The starting design is a 121-residue nanobody modelled against the N-terminal catalytic domain-containing Mur ligase protein from Pseudomonadota. All structures and outcomes here are computed, so they are plausible estimates rather than measurements.

Target sequence: MSKKRVHILGICGTFMGGLALLGKEKGMDISGCDNNVYPPMSDHLNDMGIEIIESYDPSHLPKAEEYVIGNSIMRGNPALEHLLSSKANIISGPEWLYSNILKNRKVIAVSGTHGKNYYHGNDCLDIPRPGY

Starting binder: QVQLQESGGGLVQAGGSLRLSCAASGRLPSDAVMGWFRQAPGTEREFVAAIFRASLVTYYADSVKGRFTISIDKAKNTVYLQMNSLKPEDTAVYYCAALYVNYLTALYGYWGQGTQVTVSS

Predicted starting complex, target first:
Amino acid sequence: MSKKRVHILGICGTFMGGLALLGKEKGMDISGCDNNVYPPMSDHLNDMGIEIIESYDPSHLPKAEEYVIGNSIMRGNPALEHLLSSKANIISGPEWLYSNILKNRKVIAVSGTHGKNYYHGNDCLDIPRPGY
Amino acid sequence: QVQLQESGGGLVQAGGSLRLSCAASGRLPSDAVMGWFRQAPGTEREFVAAIFRASLVTYYADSVKGRFTISIDKAKNTVYLQMNSLKPEDTAVYYCAALYVNYLTALYGYWGQGTQVTVSS
Repeated sequence: MSKKRVHILGICGTFMGGLALLGKEKGMDISGCDNNVYPPMSDHLNDMGIEIIESYDPSHLPKAEEYVIGNSIMRGNPALEHLLSSKANIISGPEWLYSNILKNRKVIAVSGTHGKNYYHGNDCLDIPRPGY
Repeated sequence: QVQLQESGGGLVQAGGSLRLSCAASGRLPSDAVMGWFRQAPGTEREFVAAIFRASLVTYYADSVKGRFTISIDKAKNTVYLQMNSLKPEDTAVYYCAALYVNYLTALYGYWGQGTQVTVSS
């Protein structure tokens, strides 16, 4: 079975990078683009096997089933304008998080009023224990 | 580092209303997602509602849409859940959550201790 292809504009943002990792963990084929590609974010994404395209040039956009638009991406962005004109499947980061993570999940929490413990329903997101 | 304190639970007759509050102590990132989950005995914890702190966009589980309203007071770091037209099926412990999405851990968050809501027929 082919993996769902998702391309993220502004992938190196803290929130958008988090969505990329969540998508990868759910078995999606994640790639993204950004003008601001810096360590440590870029290194972390690369270690997960996530391709990062360092431009918003529309000619570099891969085919994807869904394009997630980062919060900083505004009208006038060349990649966004191309996606709008081609009627691509565009979704915001918050909507993507709701639809793919929150909506149908029965979240199993490891209780901790002072800790960082969290699981997603049947697909438990393992919070790093050693060395957090 | 972040503590969540729920309040406003209790016993109410079917058709009635309750307002839950969740006060967060400590600093929340501007992009935090605040939410409510609930758990009835013998079931898994399930999503109820969320609000994205930066954009104020809200999302609801289908079972509560139109009856429940989530809101936030950023100045007080407090999230509210207004629950109207309550049904016996809404009986559960309601948990407040502060959820963080970032490139290091993907998703993590803090949970409150929960507040009991009981809806009698």

Numbering runs sequentially along each chain, without an antibody scheme. The binder sits mainly on helices. From its CDR3 loop, Val101, Tyr103, Ala106 and Leu107 cover the target's Thr14 to Leu22 stretch. Its CDR2 residues Phe52 and Tyr59 and framework residues Phe47 and Tyr60 meet the target between Pro94 and Leu102. Each mutant is made from and compared with the baseline, the best design so far.

## Mutant 1

Q: How does Tyr103Ala/Ala106Ser, in the binder's CDR3, fare?

A: It ranks far worse. In the baseline, Tyr103 lies against target Thr14, Gly17, Pro40, Met41 and His44, while Ala106 meets target Leu21 and Leu22. The mutant cannot be placed reliably. Removing the ring or putting a hydroxyl beside leucines could each be responsible.

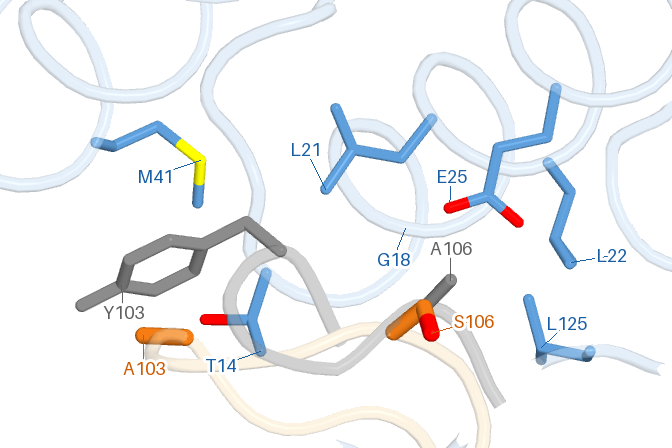
Tyr103Ala/Ala106Ser laid onto the baseline pose, with old side chains gray, new ones orange and target residues, including Thr14, Leu21, Leu22 and Met41, blue. Here and below, any dashes link polar atoms that lie close in one sampled model; the description keeps to bonds found in a majority of the models.

## Mutant 2

Q: What does Asn102Ser do in CDR3?

A: Predicted affinity decreases. Asn102 grazes target Thr14 and Gly18, whereas serine grazes Gly18 and Leu21. The binder shifts, and its Tyr103 loses both a backbone hydrogen bond to target Thr14 and its contact with Pro40. Position 102 may therefore help set where its neighbour lies.

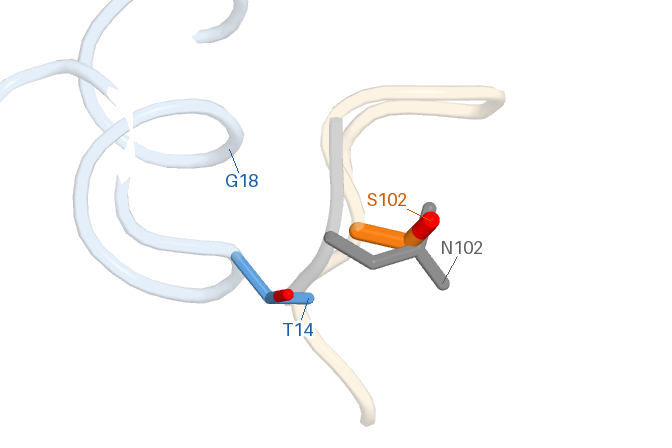
Asn102Ser beside target Thr14 and Gly18.

## Mutant 3

Q: How does the CDR3 pair Tyr103Trp/Ala106Leu compare?

A: It comes out far behind in the prediction. The tyrosine against target Met41 and His44 and the alanine against target Leu21 and Leu22 both become larger, and no dependable pose emerges. Crowding is plausible, but this pair alone cannot show where.

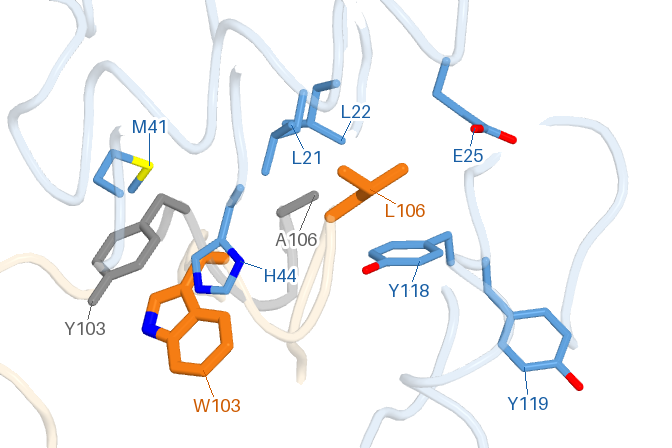
Tyr103Trp/Ala106Leu with target Leu21, Leu22, Met41 and His44.

## Mutant 4

Q: What follows from Asn102His/Leu104Ile, also in CDR3?

A: The mutant ranks better and becomes the baseline. Asn102 and Leu104 only brush the target, but in the adjusted pose His102 rests against target Thr14 and Ile104 against target His44. A flat imidazole ring and a differently branched hydrocarbon may fit these surfaces more closely, though the gain belongs to the pair.

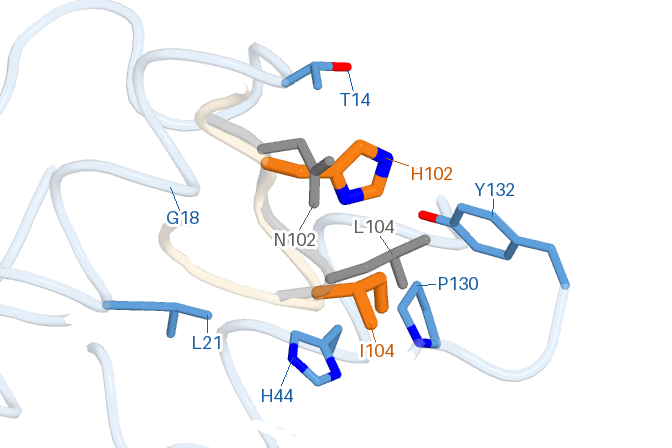
Asn102His/Leu104Ile near target Thr14, Gly18, Leu21 and His44.

## Mutant 5

Q: What is the effect of His102Thr in CDR3?

A: The predicted effect is strongly negative. Histidine leans on target Thr14, and with threonine the binder's placement becomes uncertain. A short side chain that branches near the backbone may neither reproduce the ring's contact nor suit the loop's shape.

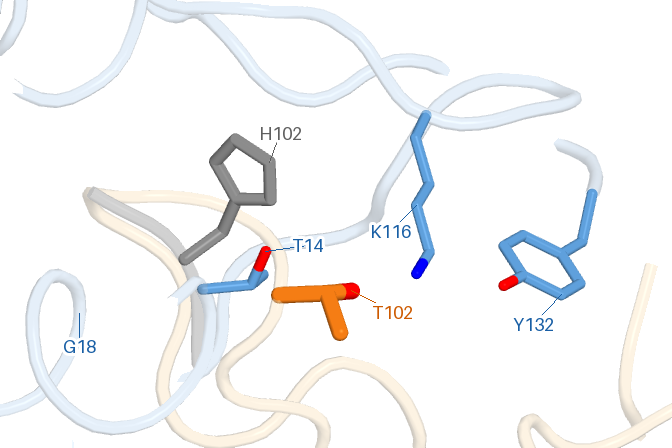
His102Thr with target Thr14 and Gly18.

## Mutant 6

Q: How does Ala50Gly, in CDR2, rank?

A: It ranks far worse. Ala50 makes only glancing contact with target Leu102, yet the mutant has no trustworthy pose. That contact hardly explains the result. Glycine allows more backbone motion and might loosen the binder's own structure.

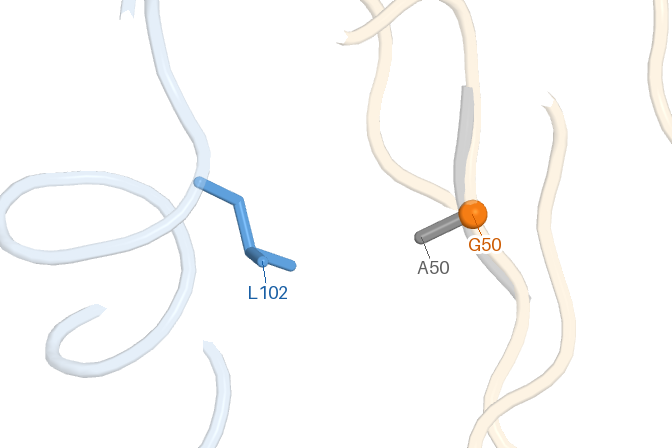
Ala50Gly laid onto the baseline pose beside target Leu102.

## Mutant 7

Q: What happens with Leu107Asp in CDR3?

A: Predicted affinity decreases sharply. In this baseline, Leu107 nestles against target Leu22 and Tyr119, while aspartate merely skims target Ile127, Pro128 and Arg129. The binder moves, losing the hydrogen bonds from its Tyr59 and Tyr60 to target Glu95 and Tyr98, along with His102's contact with target Thr14. A carboxylate is costly to remove from water, so it probably suits this hydrophobic patch poorly.

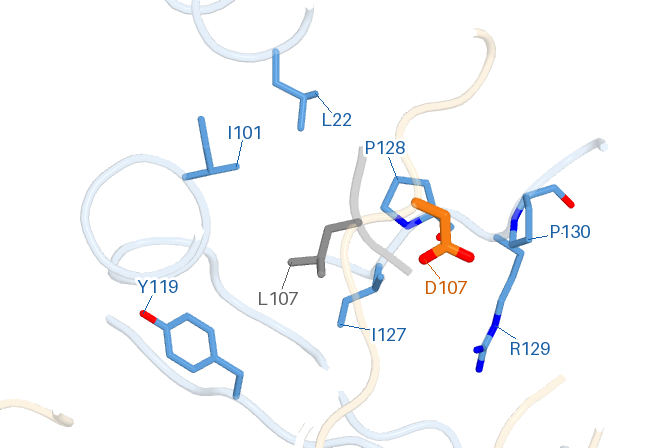
Leu107Asp among target Leu22, Tyr119, Ile127, Pro128 and Arg129.

## Mutant 8

Q: Where does the CDR3 combination Ile104Val/Ala106Leu stand?

A: It is predicted to be very damaging. Valine shortens the side chain facing target His44, leucine enlarges the one facing target Leu21 and Leu22, and the complex cannot be modelled with confidence. Ala106Leu also appears in mutant 3, which suggests limited room at 106 without isolating it.

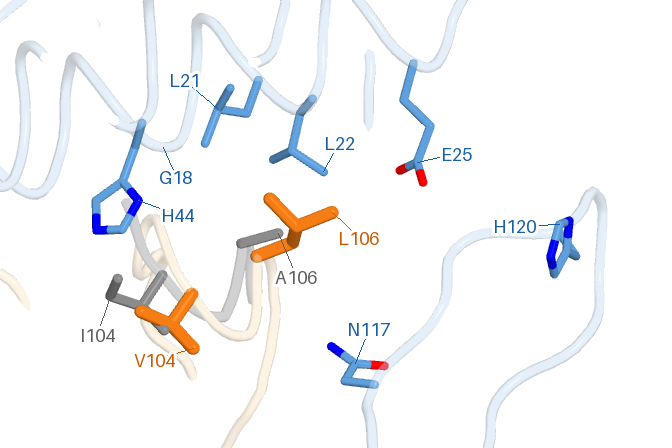
Ile104Val/Ala106Leu with target Leu21, Leu22 and His44.

## Mutant 9

Q: How does the design respond to Tyr108Ser in CDR3?

A: Predicted affinity increases, and Ser108 joins His102 and Ile104 in the baseline. The tyrosine by now only grazes target Asn117, and serine has no lasting target contact. The pose changes, and binder Glu44 leaves target Lys106. The contacts do not explain the gain, though shedding a bulky, little-used ring might let the loop settle.

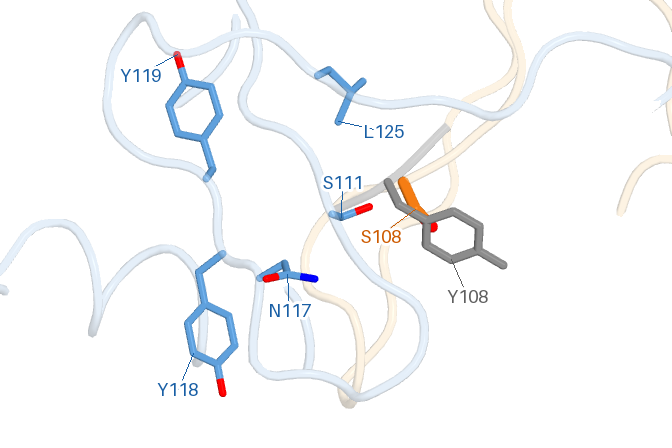
Tyr108Ser near target Ser111, Asn117, Tyr118 and Tyr119.

## Mutant 10

Q: What does Tyr103Trp do by itself in CDR3?

A: It is predicted to be tolerated, ranking about the same, so the baseline keeps tyrosine. Tryptophan preserves the backbone hydrogen bonds to target Thr14 and His44 and covers the same surface, adding contact with Thr14. The pose shifts, and binder Ile104 loses its packing against target His44. Either aromatic ring seems to serve, which points toward Ala106Leu as the problem in mutant 3, although the baseline differs.

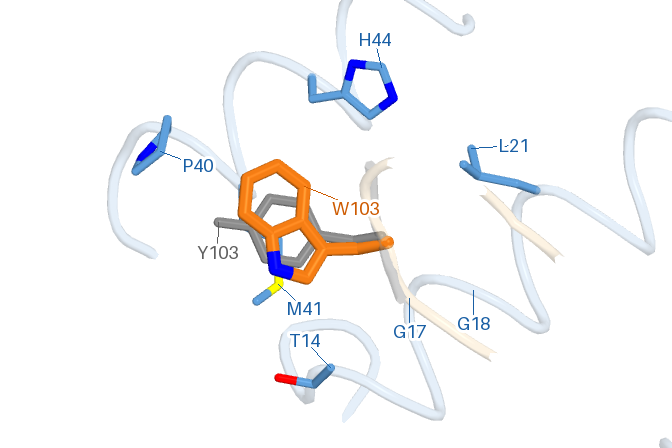
Tyr103Trp with target Thr14, Gly17, Pro40, Met41 and His44.

## Mutant 11

Q: What is the outcome of Tyr103Asn/Gly109Lys in CDR3?

A: The mutant falls far behind in the prediction. It has no reliable pose. Small, polar asparagine probably cannot replace a ring spread over target Pro40, Met41 and His44. However, Gly109, which has no consistent target contact, gains bulk and charge at the same time, so either mutation could contribute.

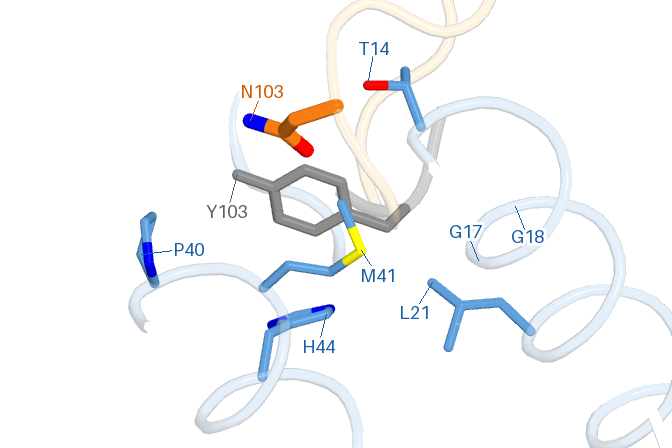
Tyr103Asn laid onto the baseline pose near target Thr14, Pro40, Met41 and His44.

## Mutant 12

Q: How does Tyr59Arg/Ser108Arg, spanning CDR2 and CDR3, fare?

A: It ranks far worse. Tyr59 lies across target Pro94, Glu95 and Tyr98 and hydrogen-bonds to the Glu95 backbone, while Ser108 has no stable partner. With both arginines, the binding arrangement is unresolved. Although arginine could pair with a glutamate, it may be a poor substitute for the ring against this helix. The pair leaves the cause open.

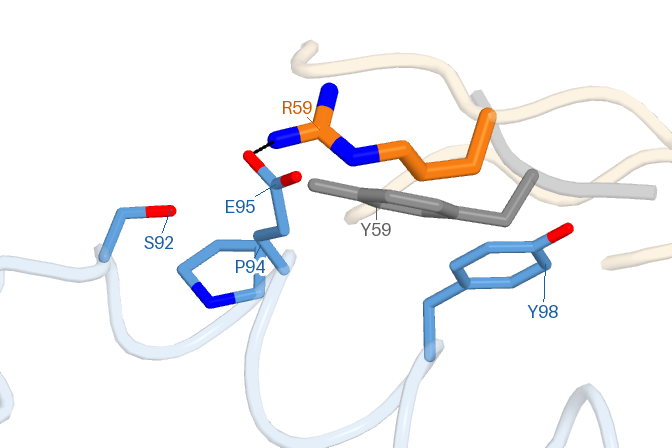
Tyr59Arg beside target Ser92, Pro94, Glu95 and Tyr98.

## Mutant 13

Q: What does Gly109Ala bring to CDR3?

A: It is predicted to be advantageous and is carried into the baseline. Where glycine makes no persistent contact, the binder's new alanine lightly touches the target's own Ala109. The pose adjusts, and binder Glu44 again meets target Lys106. Because the new contact is so light, reduced backbone flexibility may be part of the benefit.

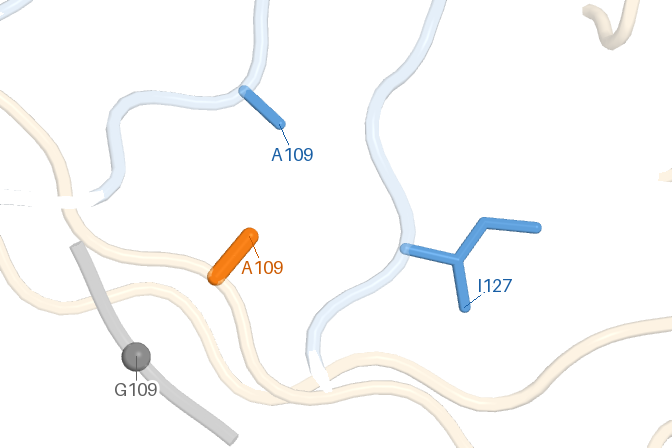
Binder Gly109Ala with target Ala109 and Ile127.

## Mutant 14

Q: How does Ile104Leu, which restores the starting CDR3 residue, compare?

A: Predicted affinity is essentially unchanged, and isoleucine stays. Both side chains rest against target His44, as suits two hydrocarbons of equal size. This suggests that His102 supplies more of the gain in mutant 4, though the surrounding loop now differs.

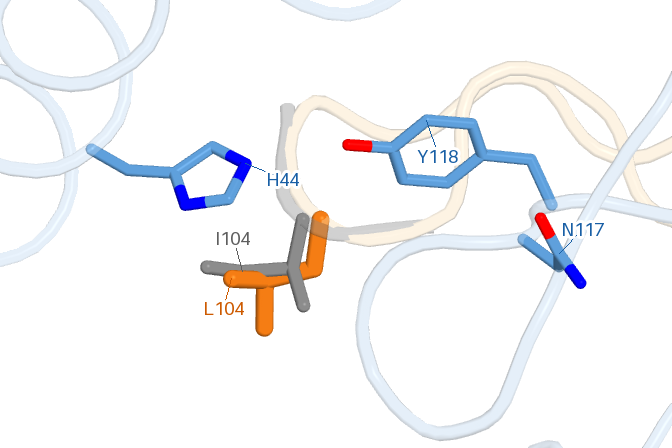
Ile104Leu near target His44, Asn117 and Tyr118.

## Mutant 15

Q: What is predicted for His102Trp in CDR3?

A: The predicted effect is strongly negative. Histidine sits against target Thr14, whereas tryptophan leaves the binder without a convincing placement. Its double ring may be too large. Since serine and threonine also lose ground, the position seems to need a particular size and shape.

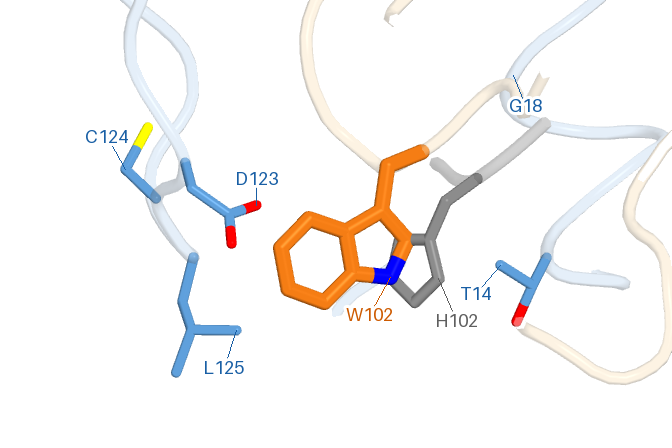
His102Trp with target Thr14, Gly18, Asp123 and Leu125.

## Mutant 16

Q: Where does Ser108Arg/Tyr110Phe, in CDR3, rank?

A: It ranks about level, and the baseline is retained. Unlike serine, Arg108 reaches target Val110, Gly112 and Asn117, but only faintly. Neither ring at binder position 110 engages the target consistently. Arginine's acceptance here makes Tyr59Arg the likelier cause of the loss in mutant 12.

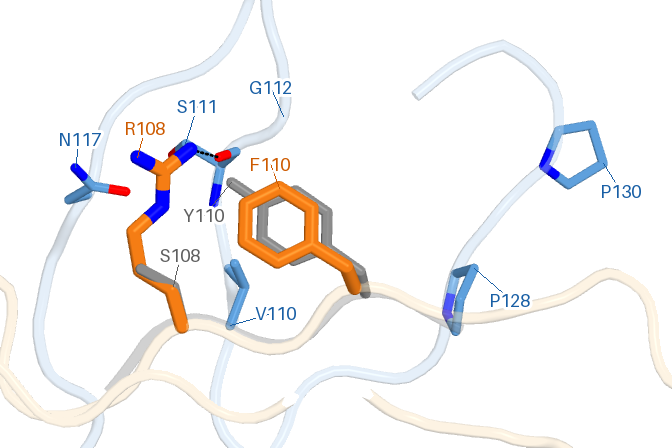
Ser108Arg/Tyr110Phe near target Val110, Gly112 and Asn117.

## Mutant 17

Q: What results from Tyr59Phe/Leu99Lys, in CDR2 and CDR3?

A: Predicted affinity decreases greatly. In the baseline, Tyr59 hydrogen-bonds to both the backbone and the side chain of target Glu95, and Leu99 just reaches target Leu102. The mutant yields no credible pose. Phenylalanine lacks the hydrogen-bonding hydroxyl, and lysine brings charge near a hydrophobic residue, so either or both may be at fault.

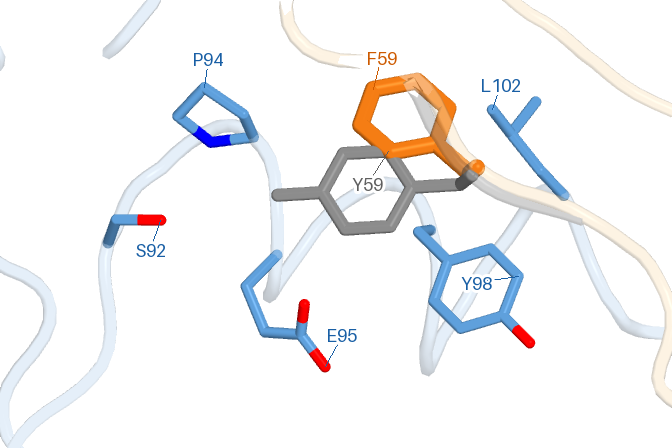
Tyr59Phe laid onto the baseline pose beside target Pro94, Glu95 and Tyr98.

## The resulting design

The best design is mutant 13, which carries Asn102His/Leu104Ile/Tyr108Ser/Gly109Ala. It ranks far better than the start, and its interface is predicted with confidence.

Final binder: QVQLQESGGGLVQAGGSLRLSCAASGRLPSDAVMGWFRQAPGTEREFVAAIFRASLVTYYADSVKGRFTISIDKAKNTVYLQMNSLKPEDTAVYYCAALYVHYITALSAYWGQGTQVTVSS

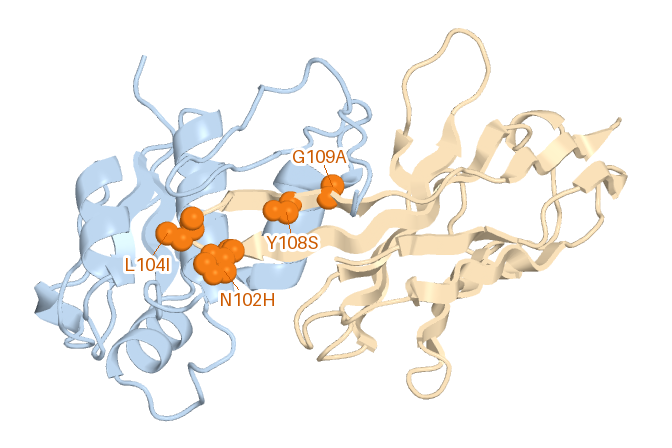
The whole final complex, with the target pale blue, the binder pale orange and the side chains changed from the start shown as orange spheres.

The predictions favor a binder that covers two largely helical patches. On the first, they favor an aromatic residue at binder position 103, tyrosine or tryptophan, lying against target Gly17, Met41 and His44 with backbone hydrogen bonds to Thr14 and His44. Beside it, histidine is the preferred residue among those tried at 102, and isoleucine or leucine serves at 104. Small Ala106 and hydrophobic Leu107 together cover target Leu21 and Leu22.

On the second patch, they favor keeping binder Tyr59, with both ring and hydroxyl, against target Pro94, Glu95 and Tyr98, although the evidence comes from paired mutations. Binder Glu44, Phe47, Phe52, Tyr60 and Val101 also support the modelled interface but are untested. At its edge, serine ranks above tyrosine at binder position 108, where arginine also seems tolerated, and alanine ranks above glycine at both 50 and 109.

In the binder, the predictions argue against aspartate at 107 and against serine, threonine or tryptophan at 102. Less certainly, because these mutations come only in pairs, they also disfavor small residues at 103, larger or polar ones at 106, and lysine at 99 or 109.